# Tuning a minibinder against a JAB domain protein

The target is a JAB domain-containing protein from Bacillales, possibly a single domain of a longer chain. Its binding site combines helices, strands and loops, with hydrophobic patches alongside an acidic loop.

Target sequence: MIKVKYRNNEILVEEHVIEVIQRLRQEDPTDYESGGMLIGSVLTNSNDVVIRDYTLPLMSDYKSRHRFIRKKQSHNAILQQKWEDSNKTVMYLGEWHTHPEMDPHYSPQDIKNWRKLLDKSNTFSDYLVFIIGGIEIYKVWIGCRRTKDIVLVYKGAYNENI

Starting minibinder, 89 residues: MKKIIRKIFSRILEKIKKSLKSDDLSELKKLLKELKELKKKAGGPLRRIVRFVIGLLKVYIYNKEKGNEKQANYVKKVLESKIDEYLNE

Co-folded model of the target and the binder:
């Protein structure tokens, strides 16, 4: 469990979400980017955000070595099913994708896409979570939907070799 | 050479499909090793498909070993769908 304090809230990322990103990272020079949605809940008592789940990349998604663009309709259908299976308790909370670098940073396209998501996403949360997985390092950003600020809040190494 | 690699991949995929139904993690781990070796020999579009299957199989095995049955079932469905798509093309 990654625990991050941002202003008056906690942002929690369940370990298995990071483990999925690690297993889909770009280990070889020819590997394409992977990505998907981050899914979870906002705790009613504390307004803490908990990332509990994800969507996986689909072969129909646009992929290259330096870009991942998820197919919106297909990933929304998966989100709908997970929402129903959770007794309508989970929601869209952000994005994950990979970069081919050892220590990743967001691209201009990443930040542009994240700002659009902060503006237009249909979610209960005031915050979105963005995760980029590199080969050795992953990073977590928080975006505030009200202010559109995007802040790096966590940098870590993966827990195990695979 | 290219045709041989595709035949080997199809045989591995059929074994993966069977082992997913029987929930045989030991066999799935063996097949993962075979896929990693096959990836080294595969080129172009096939290599990307092999890598996609390798990734999903790693995620499935991880979730099964951790007891994350809900996530494992989701990954299993994605993996089975891709296997069926490939074998029926």
């Amino acid at each position: 469990m990654i625990k991050v304090k941002y202003r008056n809230n906690e942002i929690l990322v369940e370990e298995h979400v990071i483990e999925v990103i690690q297993r889909l990272r770009q280990e070889d020079p020819t590997d394409y980017e992977s990505g998907g949605m981050l899914i979870g809940s906002v705790l009613t008592n504390s307004n803490d955000v908990v990332i509990r789940d994800y969507t996986l990349p689909l072969m129909s998604d646009y992929k290259s070595r330096h870009r991942f663009i998820r197919k919106k309709q297909s990933h929304n259908a998966i989100l709908q099913q997970k929402w129903e299976d959770s007794n309508k308790t989970v929601m869209y909370l952000g994005e994950w994708h990979t970069h081919p670098e050892m220590d990743p940073h967001y691209s201009p396209q990443d930040i542009k896409n994240w700002r659009k998501l902060l503006d237009k996403s249909n979610t209960f949360s005031d915050y979105l979570v963005f995760i980029i997985g590199g080969i050795e390092i992953y990073k977590v950003w928080i975006g505030c939907r009200r202010t559109k600020d995007i802040v790096l809040v966590y940098k870590g190494a993966y827990n195990e070799n695979i | 050479m290219k045709k041989i690699i595709r035949k080997i991949f199809s045989r591995i995929l059929e074994k993966i499909k069977k082992s997913l139904k029987s929930d045989d993690l030991s066999e799935l781990k063996k097949l993962l090793k075979e896929l990693k070796e096959l990836k080294k020999k595969a080129g172009g579009p096939l290599r990307r498909i092999v890598r996609f299957v390798i990734g999903l199989l790693k995620v499935y095995i991880y979730n099964k070993e951790k007891g994350n049955e809900k996530q494992a079932n989701y990954v299993k469905k994605v993996l089975e769908s891709k296997i069926d798509e490939y074998l029926n093309e």

The binder's helix 3 runs past target Val20, Arg23 and Leu24 and reaches the acidic loop, from Glu27 to Tyr32. Helix 4 lies along the target's Tyr54 to Met59 stretch.

Every structure and binding outcome here is computed, not measured. Each mutant is compared with the parent, the best design so far, and mutations always refer to the binder.

## 1. F52Y, L56V and Y74H

Binder Phe52 rests on target Pro57 and Met59, and binder Leu56 meets the target's own Leu56. Binder Tyr74 nestles among target Tyr54, Thr55, Leu56, Ile78 and Lys82, hydrogen bonding to that leucine's backbone.

My read on the prediction: probably a large loss in affinity. Binder Tyr52 adds contacts, but Val56 only grazes the target, and His74 keeps just target Ile78. Shrinking positions 56 and 74 likely loosens the fit.

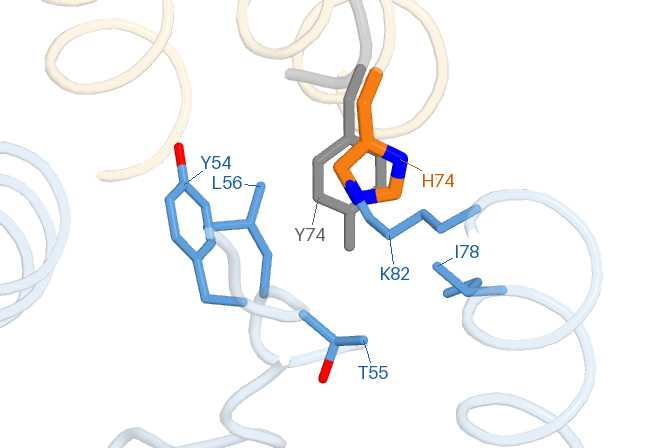
Y74H, with the old side chain gray, the new one orange, and target Tyr54, Thr55, Leu56, Ile78 and Lys82 blue. Only one of the repeated predictions is pictured each time, with dashes for its possible hydrogen bonds; the description keeps to bonds found in a majority of the models.

## 2. R47W, Y74F and V78I

Binder Arg47 skims target Asp28 and Thr30, while binder Tyr74 and Val78 both touch target Leu56.

Predicted affinity worsens sharply. Binder Trp47 finds target Tyr32, but Phe74 and Ile78 on the binder both lose target Leu56. Phenylalanine lacks tyrosine's hydrogen-bonding hydroxyl, which may explain part of the loss.

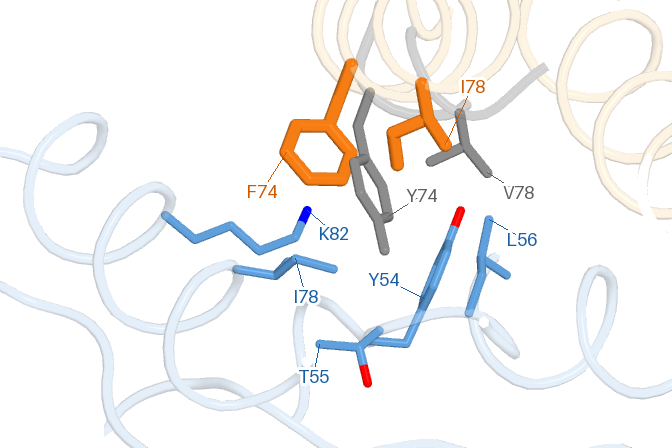
Y74F and V78I beside target Tyr54, Leu56, Ile78 and Lys82.

## 3. R51E, V59Q and K70L

Binder Arg51 pairs with target Asp31 and hydrogen bonds to the nearby backbone. Binder Val59 sits against target Val20, Arg23 and Leu24, while binder Lys70 has no lasting contact.

Modelled binding is, tentatively, much reduced, and the mutant cannot be placed reliably. An acid facing the acidic loop and a polar amide on a hydrophobic patch are both plausible causes.

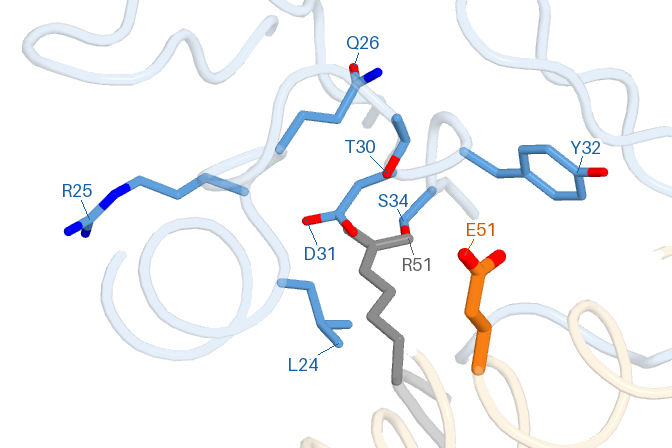
R51E near target Leu24, Arg25, Asp31 and Tyr32.

## 4. R47N, Y62E and Y74M

Binder Arg47 borders the acidic loop, Tyr62 lies across target His16, Glu19 and Arg23, and binder Tyr74 bonds to target Leu56.

These mutations probably impair binding severely, the model suggests. No dependable arrangement emerges, perhaps because both tyrosines give up their broad rings and a new acid arrives near target Glu19.

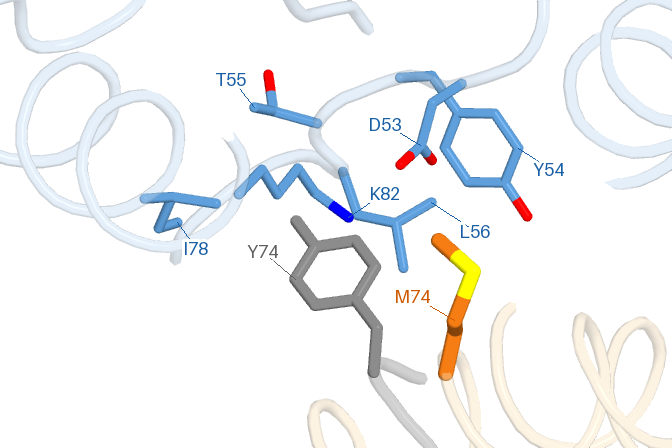
Y74M with target Tyr54, Leu56, Ile78 and Lys82.

## 5. S22E, F52Y and Q71S

Binder Ser22, in helix 1, has no regular partner. Binder Phe52 touches target Pro57 and Met59, and binder Gln71 leans on target His16 and Tyr54.

As for this mutant, it is predicted to bind about as tightly as the parent, which stays. Binder Tyr52 bonds to the backbone of target Pro57 and reaches Leu58, while binder Ser71 largely withdraws. F52Y looks tolerable, pointing to L56V or Y74H as the first mutant's problem.

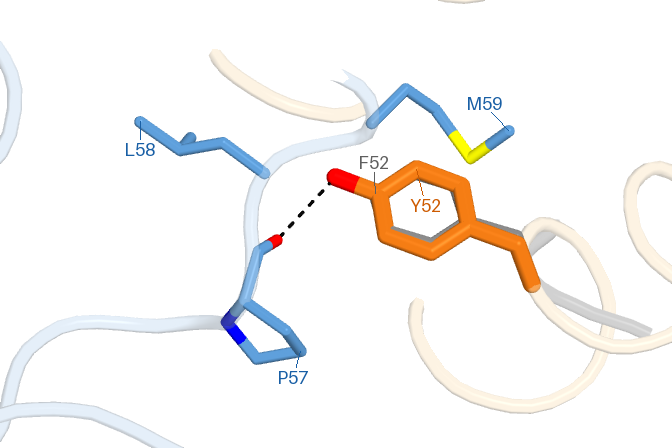
F52Y against target Pro57, Leu58 and Met59.

## 6. R48A, Y62A and N68D

Binder Arg48 hydrogen bonds to target Tyr32. Binder Tyr62 covers target His16, Glu19 and Arg23, and Asn68, in a binder loop, brushes that histidine.

By the model's reckoning, this is a far weaker binder than the parent. Binder Ala48 still touches target Tyr32, without the bond, and binder Ala62 retains only target Arg23. New polar contacts elsewhere apparently cannot compensate.

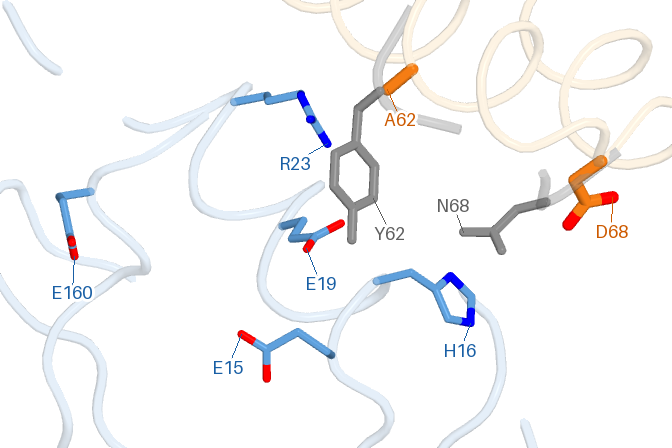
Y62A and N68D near target His16, Glu19 and Arg23.

## 7. R48Y, I49D and Y74F

Binder Arg48 contacts target Tyr32, binder Ile49 just reaches target Met59, and binder Tyr74 bonds to target Leu56.

I read this prediction as a probable steep drop in affinity. The mutant's placement is too uncertain to give contacts, although removing the Tyr74 hydroxyl is again a suspect.

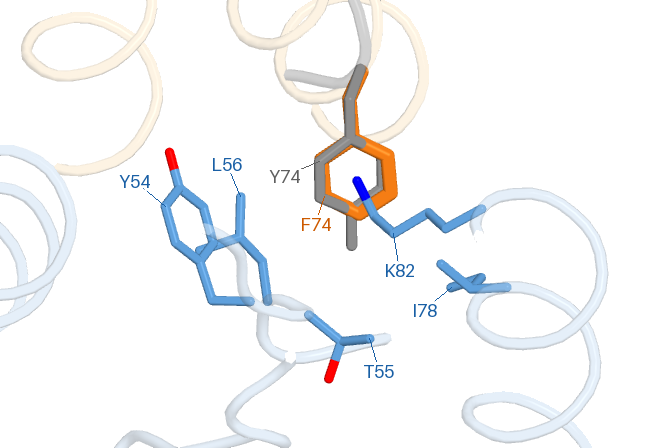
Y74F among target Tyr54, Thr55, Leu56, Ile78 and Lys82.

## 8. F52Q, Q71L and Y74E

Binder Phe52 covers target Pro57 and Met59, while binder Gln71 and Tyr74 share target Tyr54.

Computed affinity falls a long way, and the model settles on no clear complex. Replacing aromatic rings with polar side chains probably leaves hydrophobic target surface poorly covered.

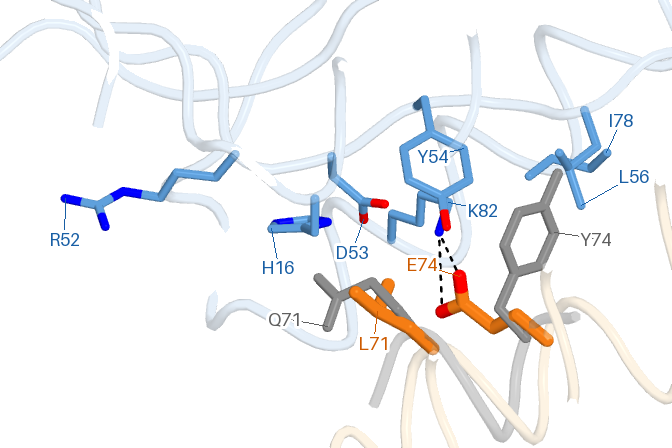
Y74E and Q71L with target His16, Tyr54, Leu56 and Lys82.

## 9. R48K, V59A and N63L

Binder Arg48 and Asn63 hydrogen bond to target Tyr32 and Tyr54, respectively. Binder Val59 meets target Val20, Arg23 and Leu24.

Predicted binding is, tentatively, about unchanged, and the parent stays. Binder Lys48 still lies on target Tyr32, and binder Ala59 and Leu63 both touch target Val20. The leucine may restore hydrophobic contact that the alanine gives up.

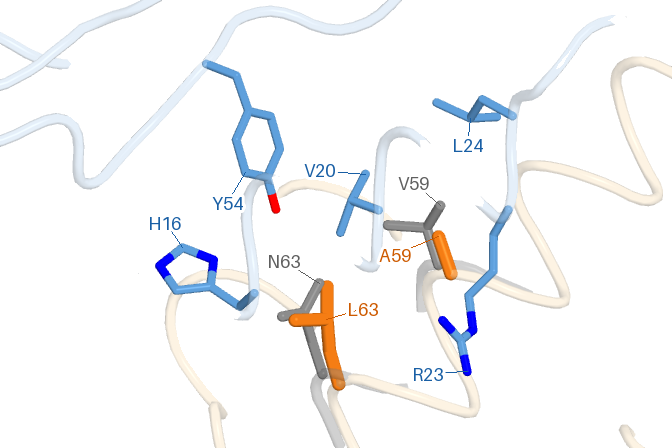
V59A and N63L beside target Val20, Arg23, Leu24 and Tyr54.

## 10. K39Q, R47D and V75R

Binder Lys39, in helix 2, forms salt bridges with target Asp28 and Asp31, and binder Arg47 sits nearby. Binder Val75 touches target Leu56.

The trio probably damages binding badly, according to the model, which finds no convincing fit. The binder loses positive charge facing the acidic loop and gains a bulky charge against a leucine, and either could be responsible.

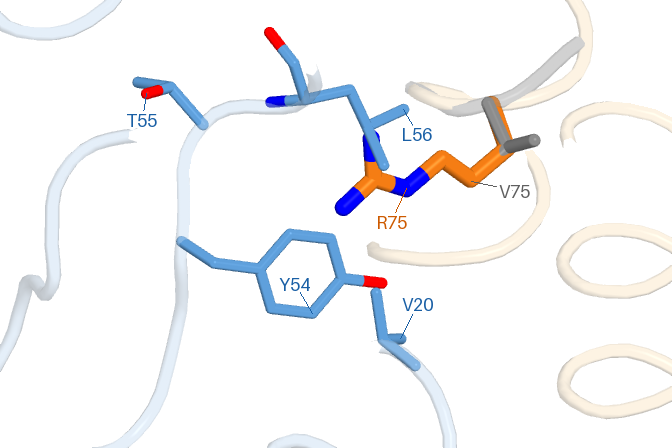
V75R, laid onto the parent's pose, with target Val20, Tyr54, Thr55 and Leu56.

## 11. F52M, G55M and Q71K

Binder Phe52 rests on target Pro57 and Met59, binder Gly55 grazes target Arg23 and Leu24, and binder Gln71 meets target His16 and Tyr54.

This one is expected to bind far more loosely. Its position is unresolved, so contacts offer no explanation, though losing the ring at 52 or crowding position 55 could contribute.

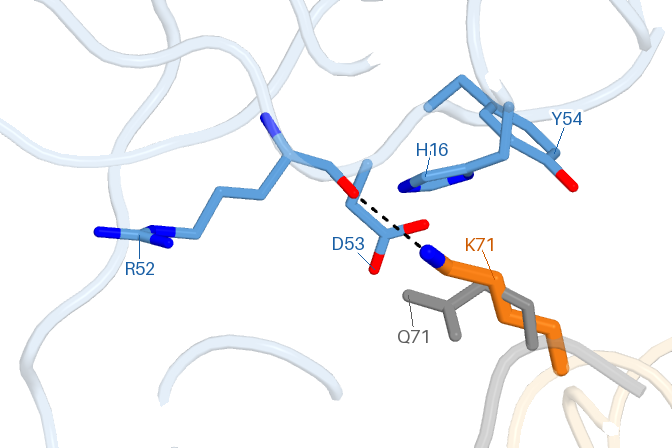
Q71K near target His16, Arg52, Asp53 and Tyr54.

## 12. R47H, F52M and Y62K

Binder Arg47 edges the acidic loop, Phe52 spans target Pro57 and Met59, and binder Tyr62 covers target His16, Glu19 and Arg23.

The model rates this a much weaker binder than the parent. Binder His47 touches target Asp28, and binder Met52 loses target Met59. Binder Lys62 pairs with target Glu19 but approaches the positive Arg23, suggesting that this mixed-charge patch prefers a neutral ring.

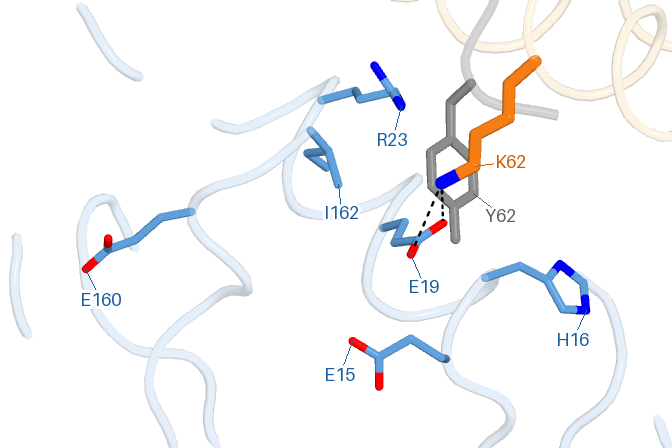
Y62K with target His16, Glu19 and Arg23.

## 13. F52K, G55Q and N68E

Binder Phe52 sits on target Pro57 and Met59. Binder Gly55 lightly touches target Arg23 and Leu24, as binder Asn68 does target His16.

My reading of the model: probably a loss in affinity. Binder Lys52 turns to hydrogen bond with target Ser34. Binder Gln55 bonds to the backbone of target Arg25, while binder Arg51 loses its backbone bonds. The new polar contacts seem a poor trade for the ring's packing.

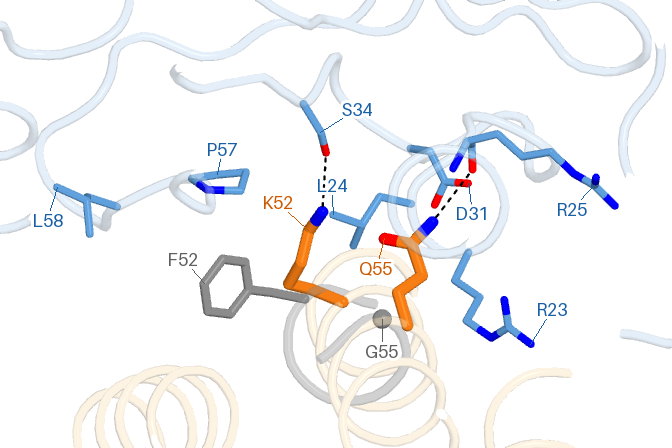
G55Q and F52K near target Leu24, Arg25, Ser34 and Pro57.

## 14. K58R, K82A and E85F

Binder Lys58 lies against target Arg23 and pairs with Glu27. In helix 4, binder Lys82 touches target Met59, while binder Glu85 has no stable partner.

Predicted affinity improves, and this mutant becomes the parent, carrying all three mutations forward. Binder Arg58 contacts target Arg23 and Ile162, and binder Phe85 settles on target Met59 as Ala82 recedes. An aromatic ring suits methionine's flexible, nonpolar side chain, but no mutation can be credited alone.

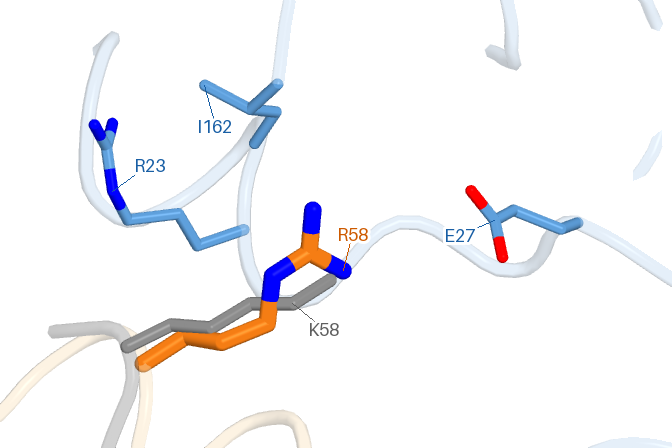
K58R beside target Arg23, Glu27 and Ile162.

## 15. Q71L, A82Y and F85L

In the new parent, Gln71 touches target His16 and Tyr54. Binder Ala82 skims target Met59, and binder Phe85 presses against it.

Computed binding is, tentatively, greatly reduced. Binder Leu71 and Leu85 keep the old partners, and binder Tyr82 reaches target Leu58 and bonds to Met59's backbone. However, binder Phe52 loses both of those residues, so the bulky tyrosine may be displacing it.

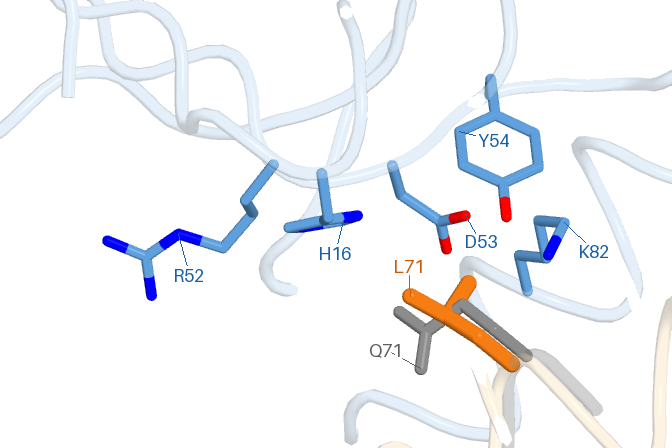
Q71L with target His16, Asp53 and Tyr54.

## 16. R48N, F52L and Y62K

The parent's Arg48 lies along target Thr30 to Tyr32, and its Phe52 reaches target Tyr32, Pro57, Leu58, Met59 and Tyr62. The binder's own Tyr62 covers target His16, Glu19 and Arg23.

These mutations probably impair binding, going by the prediction. Binder Asn48 bonds to the backbone of target Tyr32, but binder Leu52 keeps only target Pro57 and Met59, and binder Lys62 again nears target Arg23. Thinner packing and charge repulsion are likely costs.

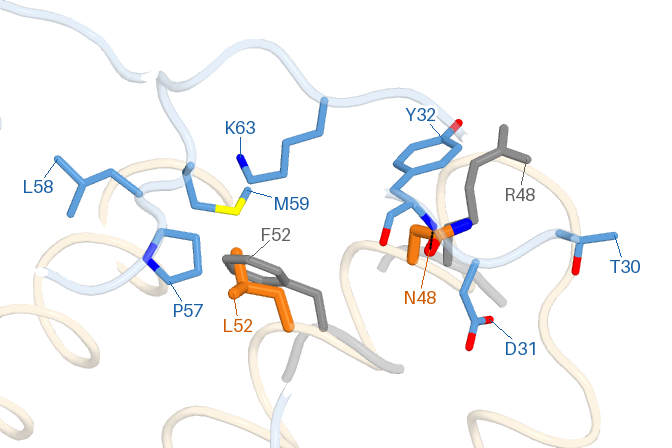
F52L and R48N near target Asp31, Tyr32, Pro57 and Met59.

## 17. I49E, R51G and L79V

Binder Ile49 touches target Met59. Binder Arg51 bonds to the backbone of target Arg25, pairs with Glu27 and rests on Asp31. Binder Leu79 makes no consistent contact.

As for this mutant, it is predicted to bind more tightly, and all three mutations are kept. Binder Glu49 and Gly51 hardly reach the target, and Val79 stays clear. Meanwhile, binder Lys39, Arg47 and Tyr86 gain contact with target Asp28, Thr30 and Met59, respectively. The mutated residues' own contacts don't explain the gain, though the binder may be settling differently.

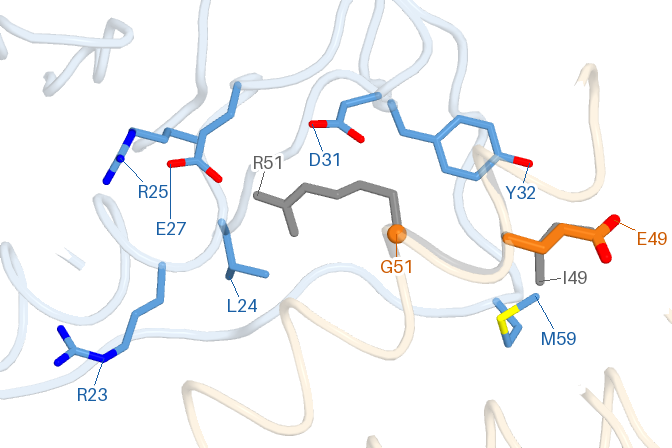
R51G and I49E with target Arg25, Glu27, Asp31, Tyr32 and Met59.

## What this target wants

The best design carries I49E, R51G, K58R, L79V, K82A and E85F. It is predicted to bind better than the starting design, with a confidently modelled interface.

Final sequence: MKKIIRKIFSRILEKIKKSLKSDDLSELKKLLKELKELKKKAGGPLRREVGFVIGLLRVYIYNKEKGNEKQANYVKKVVESAIDFYLNE

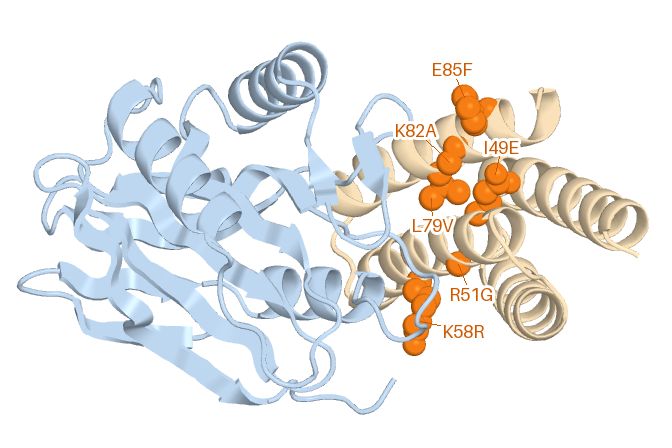
The final complex, with the target pale blue, the binder pale orange, and side chains that differ from the start as orange spheres.

The predictions favor aromatic side chains on binder helices 3 and 4, though mutations come in threes, so each preference is an inference. Binder Tyr74 combines broad packing with a hydrogen bond to the backbone of target Leu56, and binder Tyr62 spans target His16, Glu19 and Arg23. Every mutant replacing either fares worse. Position 52 suits phenylalanine or tyrosine against target Pro57 and Met59. That methionine also meets binder Phe85 and Tyr86, with a small alanine at 82.

Around these rings, the predictions favor compact hydrophobic residues at binder positions 59, 75 and 78, and positive side chains at 39, 47, 48 and 58 facing the acidic loop. Binder Arg51, despite its hydrogen bonds, can give way to glycine in the final combination.

The predictions argue against losing the rings at binder positions 52, 62 and 74, putting charge at those positions or at 75, and adding bulk at 55 or 82.